Minibinder mutations against single-stranded DNA-binding protein

The target was single-stranded DNA-binding protein, which coats exposed DNA strands during replication and repair.

Target sequence: MKERITIVGNVAATPELRRMPSGDAVVSFRVGVTERRQDRQTSQWVDGRTSWYRVSAYRGLAENIHRSIGSGERVFVSGRFSLQEWETDTKKGVSAEIEAEAVGHDLRWGTTVYTRTGARSEDSAGHDASHPAGPVDDDGWAAPGAVGEEARVGATPF

The site was a surface of β-strands and adjoining loops, bearing arginines, tryptophans and small polar residues. A helical minibinder of 85 residues lay against it.

Starting binder: QPRAFRRALEAALSNDGFDPEFEAFLRAYGLPPPALGSPQARANEFNAFVDFLEARMGSDSIIALLKLSDEETVEGYREFRRRRQ

Nothing was measured in a laboratory: every structure and every outcome was computed. Each mutant was made from, and compared with, the best design so far, here called the template.

1. After R6→A + N15→T + E54→D, the binder was predicted to bind more loosely. In the template, binder R6 formed a salt bridge with target D89, binder E54 formed one with target R54, and binder N15 hydrogen-bonded to target R49 and W52. Shorter side chains may have fallen out of reach, but the mutant had no reliable pose and no mutation could be singled out.

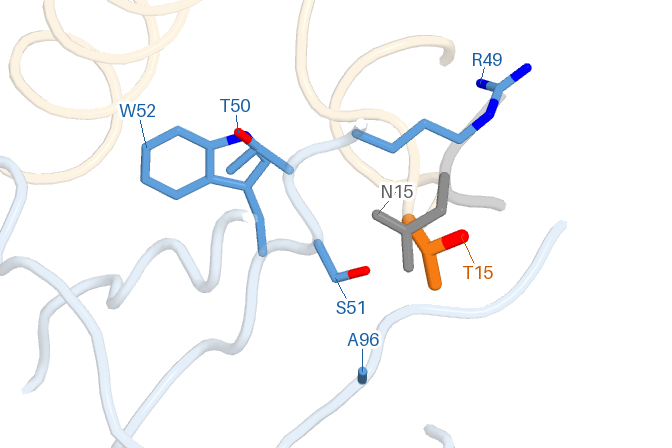
The N15→T site with target R49, S51 and W52, showing the old side chain in gray, the new one in orange and target residues in blue. Dashes in these pictures mark polar contacts in a single prediction; the text counts only contacts that most of the models share.

2. The E10→V mutant was expected to associate less readily than the template. Binder E10, on helix 1, had packed against target W86 and K91 and hydrogen-bonded to T88 and T90. No dependable pose emerged, but a valine side chain cannot make hydrogen bonds, which plausibly explained the loss.

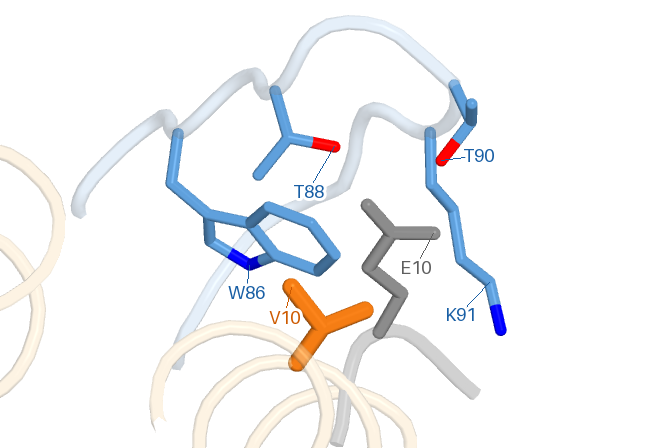
E10→V with target W86, T88, T90 and K91.

3. E10→A + L13→Y + R84→V lowered the predicted affinity. Alanine again removed the binder's carboxylate at position 10, tyrosine enlarged a leucine that rested on target W86, and binder R84 had only grazed target S71. With the docking uncertain, their separate effects were unknown.

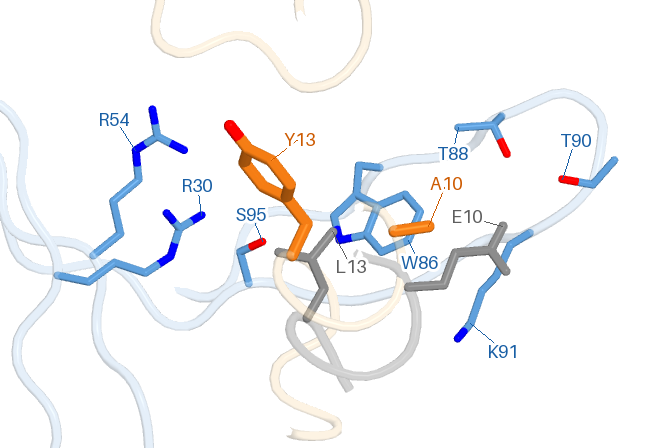
L13→Y and E10→A with target W86, T88, K91 and S95.

4. With D16→K, modelled binding weakened. Binder D16, in a loop, made only glancing contact with target R49. Reversing its charge near an arginine may have introduced repulsion, although so slight a contact explained little and the mutant could not be placed reliably.

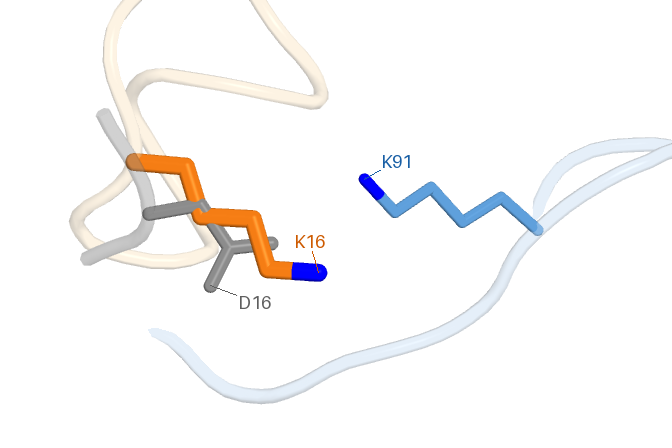
D16→K with target K91.

5. The N47→L + A48→Y + D51→M mutant was predicted to associate less readily. On helix 3, binder N47 had lain against target R30 and W52, binder A48 against target A12 and A13, and binder D51 had hydrogen-bonded to the backbone of target R30. Crowding or loss of that bond could have been responsible, but there was no trustworthy pose to tell.

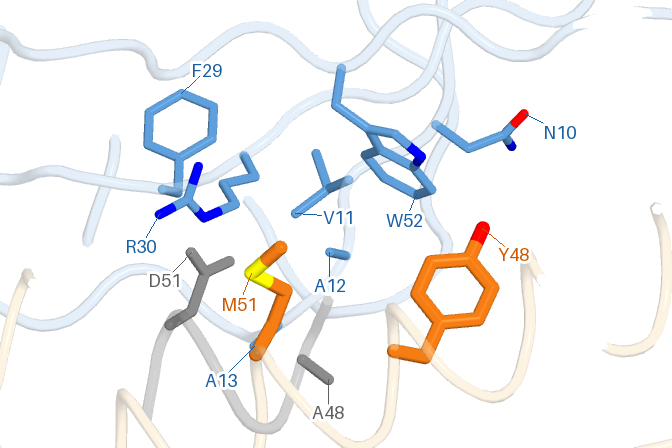
D51→M and A48→Y with target A12, A13, F29 and R30.

6. V50→K + G58→R left the binder less sticky toward the target in the calculation. Binder V50 had packed against target R30, and the backbone of binder G58 had hydrogen-bonded to target R18. Both mutations brought positive charge toward arginines, so repulsion was a reasonable inference, though the binding geometry was unresolved.

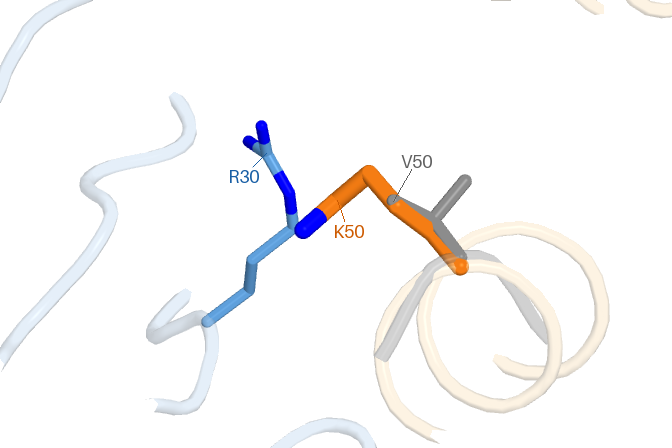
V50→K with target R30, the mutant laid onto the template's pose.

7. After R6→F, the predicted grip loosened. Binder R6 had packed against target T88 while pairing with D89. Phenylalanine offered no charge, and its rigid ring may have suited this polar turn poorly. Its own contacts could not be established.

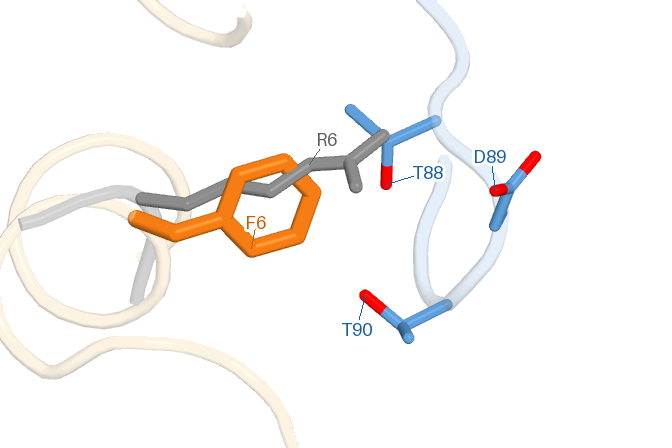
R6→F with target T88, D89 and T90.

8. The N47→D mutant was computed to associate less readily and lacked a convincing pose. Aspartate is close to asparagine in size, and its charge might seem to suit target R30. Binder position 47 also lay against target W52, however, where stripping water from a carboxylate may have cost more than it returned.

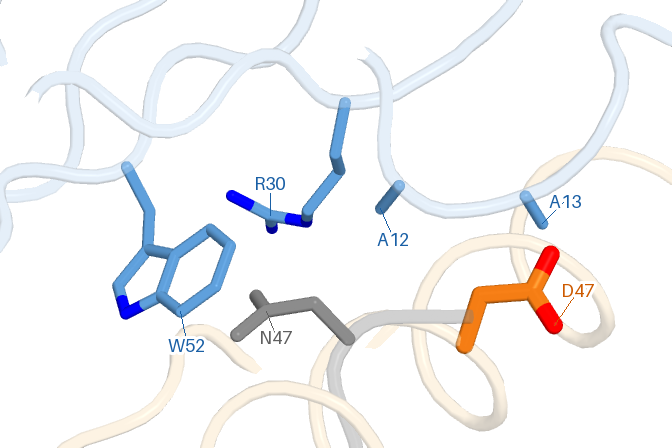
N47→D with target A12, A13, R30 and W52.

9. E10→K + N47→H reduced the expected affinity. Lysine replaced the binder's hydrogen-bond acceptor for target T88 and T90 and brought like charge toward K91, while histidine altered the contact with target R30 and W52. The pose was uncertain, but every mutant lacking E10 had now fared worse.

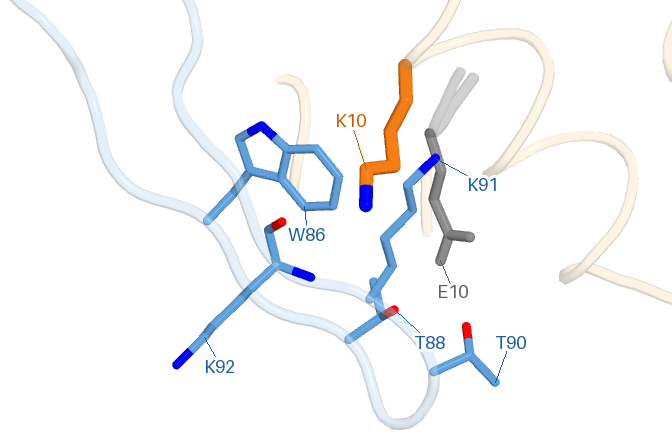
E10→K with target W86, T88, T90 and K91, the mutant laid onto the template's pose.

10. With D51→Y, the binder was predicted to hold more loosely. Binder D51 had sat against target A13, F29 and R30, bonding to the backbone of R30. A bulky ring probably fitted badly so near the target's main chain, though no firm pose confirmed this.

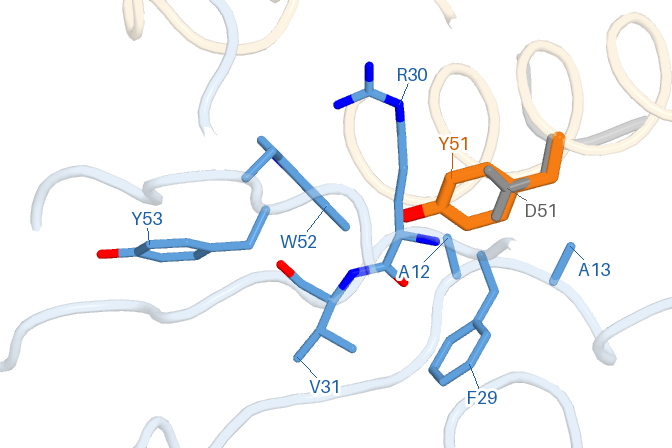
D51→Y with target A13, F29 and R30, the mutant laid onto the template's pose.

11. The R6→L + A55→H mutant was expected to associate about as readily as the template, which was kept. Leucine gave up the salt bridge to target D89, and histidine replaced an alanine resting on target E16. Either the bridge was dispensable or something offset its loss; without a reliable pose, the contacts could not say which.

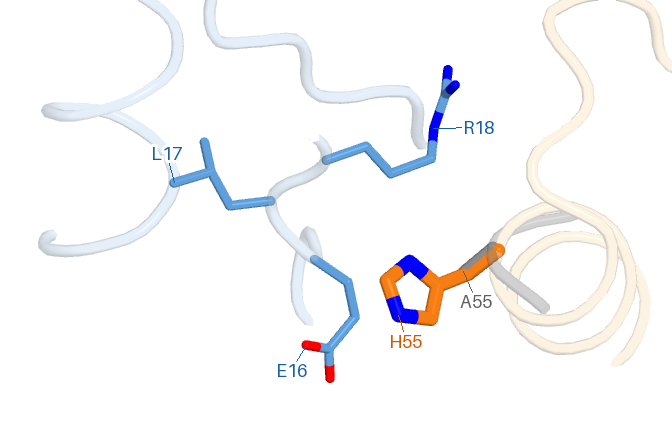
A55→H with target E16, L17 and R18.

12. A12→L made the binder far stickier in the prediction, and this mutant became the template. Binder A12, on helix 1, had made no steady contact, whereas leucine packed against target R30 and W52. It probably filled a gap beside the indole ring and the arginine's hydrocarbon stem. Elsewhere, binder L13 gained packing against target S95, binder L66 against target W86, and binder N47 hydrogen-bonded to target R30, while binder D51 lost its packing on target A13.

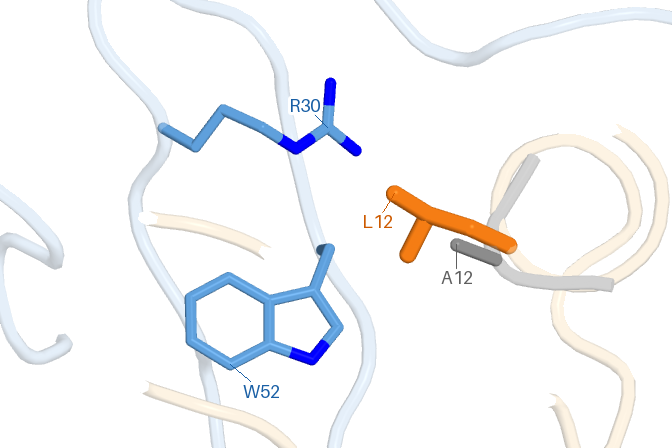
A12→L with target R30 and W52.

13. After N47→M + A55→Y + D60→E, predicted binding was weaker. Binder M47 added packing against target A12 but gave up the hydrogen bond to R30, and binder Y55 leaned on target R18. Binder D60 had formed a salt bridge with target R18 and a backbone hydrogen bond to R54; the longer E60 merely brushed R54. Binder D51 and E54 gained salt bridges to target R30, but binder L12 and V50 no longer packed against it. The lost D60 and L12 contacts were plausible causes, though neither was isolated.

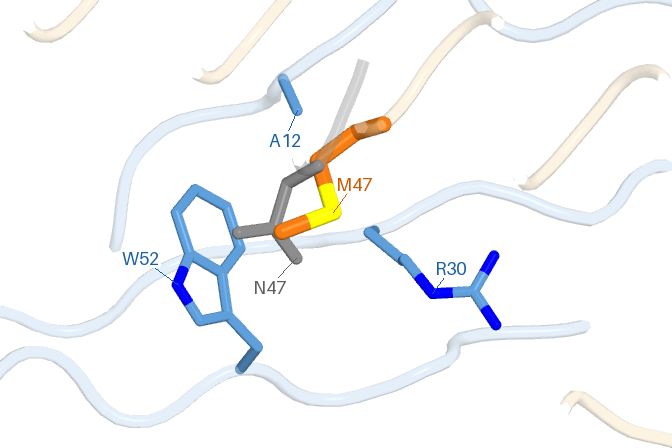
N47→M with target A12, R30 and W52.

14. The F18→T mutant was predicted to associate far less readily and could not be docked with confidence. Binder F18, on helix 2, had scarcely touched target W52, too little to explain so large a loss. The ring may instead have supported the binder's own fold.

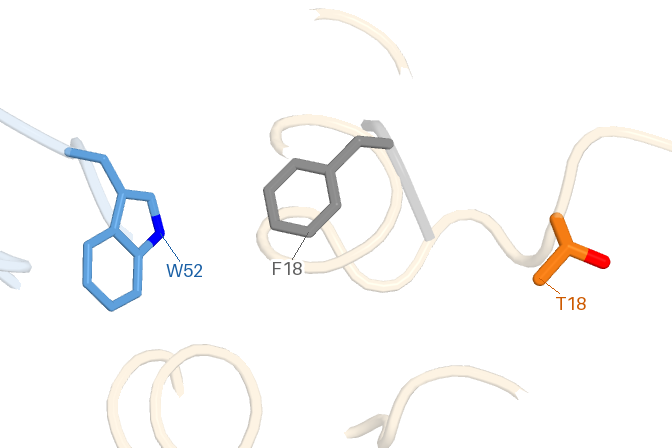
F18→T with target W52, the mutant laid onto the template's pose.

15. N44→Q + N47→F + D51→N raised the predicted affinity, and all three were carried forward. Binder Q44 reached target S71 with a hydrogen bond, where asparagine had only skimmed the surface. Binder F47 gave up the hydrogen bond to target R30 but packed against A12, R30 and W52, a patch chemically suited to an aromatic ring. Binder N51 bonded to the backbone of target A13 and T14 instead of R30; unlike aspartate, its amide can donate hydrogen bonds. Binder E54 also gained a salt bridge to target R30, while binder L13 and V50 lost some packing. The credit belonged to the set as a whole.

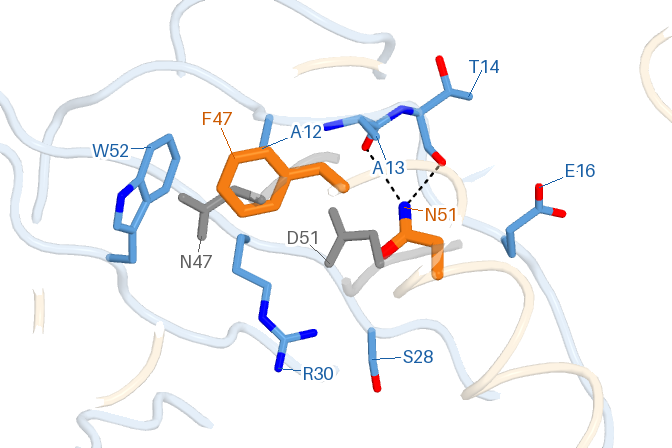
D51→N and N47→F with target A13, T14, R30 and W52.

16. After R6→K + F18→M + N51→F, the binder was expected to bind far more loosely, with no credible pose. Lysine kept the charge of binder R6 but not the guanidinium group suited to engaging target D89 and T90. Phenylalanine could not reproduce the bonds from binder N51 to the target backbone, and binder F18 was again lost. Earlier results cast suspicion on positions 18 and 51 without separating them.

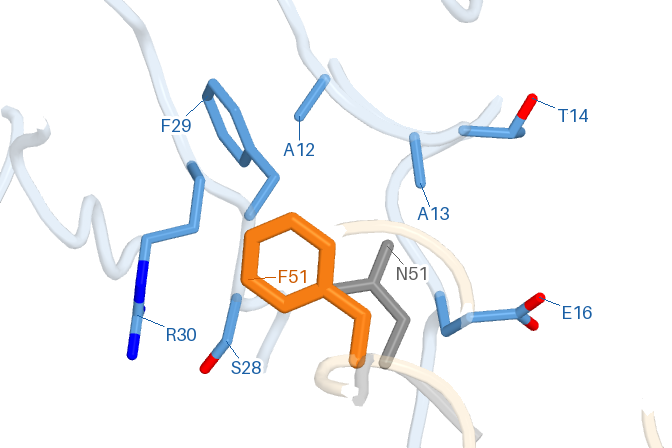
N51→F with target A13, T14, F29 and R30.

17. The I62→V + I63→P mutant was predicted to associate more readily and became the template. On helix 4, binder I62 had grazed target R30; valine lightly touched R54, Q84, W86 and E97 as well. Binder position 63 moved its packing from target W86 to Q84. Binder L13 regained target S95, while hydrogen bonds from binder E10 to target T90 and from binder S61 to target Q84 disappeared. Smaller side chains, with proline near the start of the helix, may have improved the seating, but the contacts gave no clear explanation.

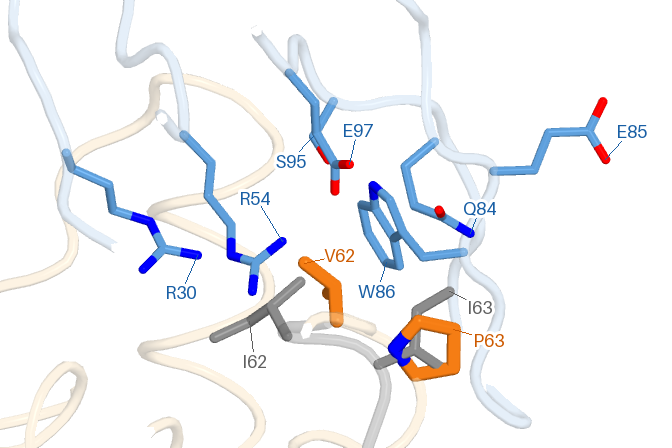
I63→P and I62→V with target R54, Q84, W86 and E97.

The best design carried A12→L + N44→Q + N47→F + D51→N + I62→V + I63→P. It had a confidently modelled interface and was predicted to bind far better than the starting binder.

Final binder: QPRAFRRALEALLSNDGFDPEFEAFLRAYGLPPPALGSPQARAQEFFAFVNFLEARMGSDSVPALLKLSDEETVEGYREFRRRRQ

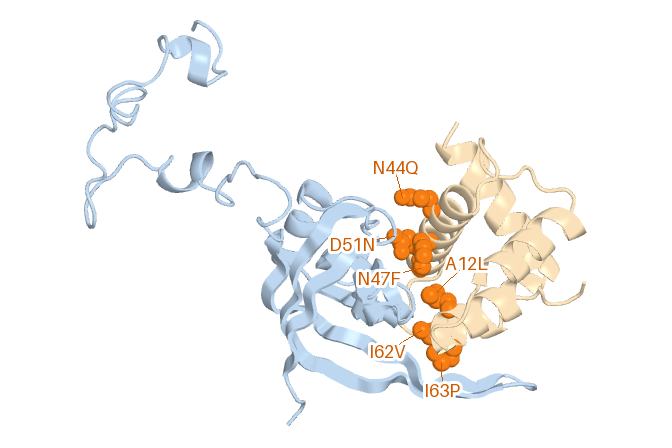
The whole final complex, with the target in pale blue, the binder in pale orange and side chains that differ from the start as orange spheres.

The predictions favored nonpolar cover for target R30 and W52, most clearly from leucine at binder position 12, with phenylalanine at 47 succeeding as part of a set. Binder L13 and L66 covered target W86. Around these patches, the favored design kept binder E10 for target T88, binder E54 and D60 for target R18, R30 and R54, and small amides at binder positions 15 and 51 for the target backbone. Binder R6 paired with target D89, although one mutant lacking it held level. Valine and proline at binder positions 62 and 63 were favored as a pair.

The predictions argued against replacing binder E10 or F18, placing aspartate at 47, or putting a bulky residue at 51. More tentatively, they disfavored lengthening binder D60 and adding positive charge near the target's arginines.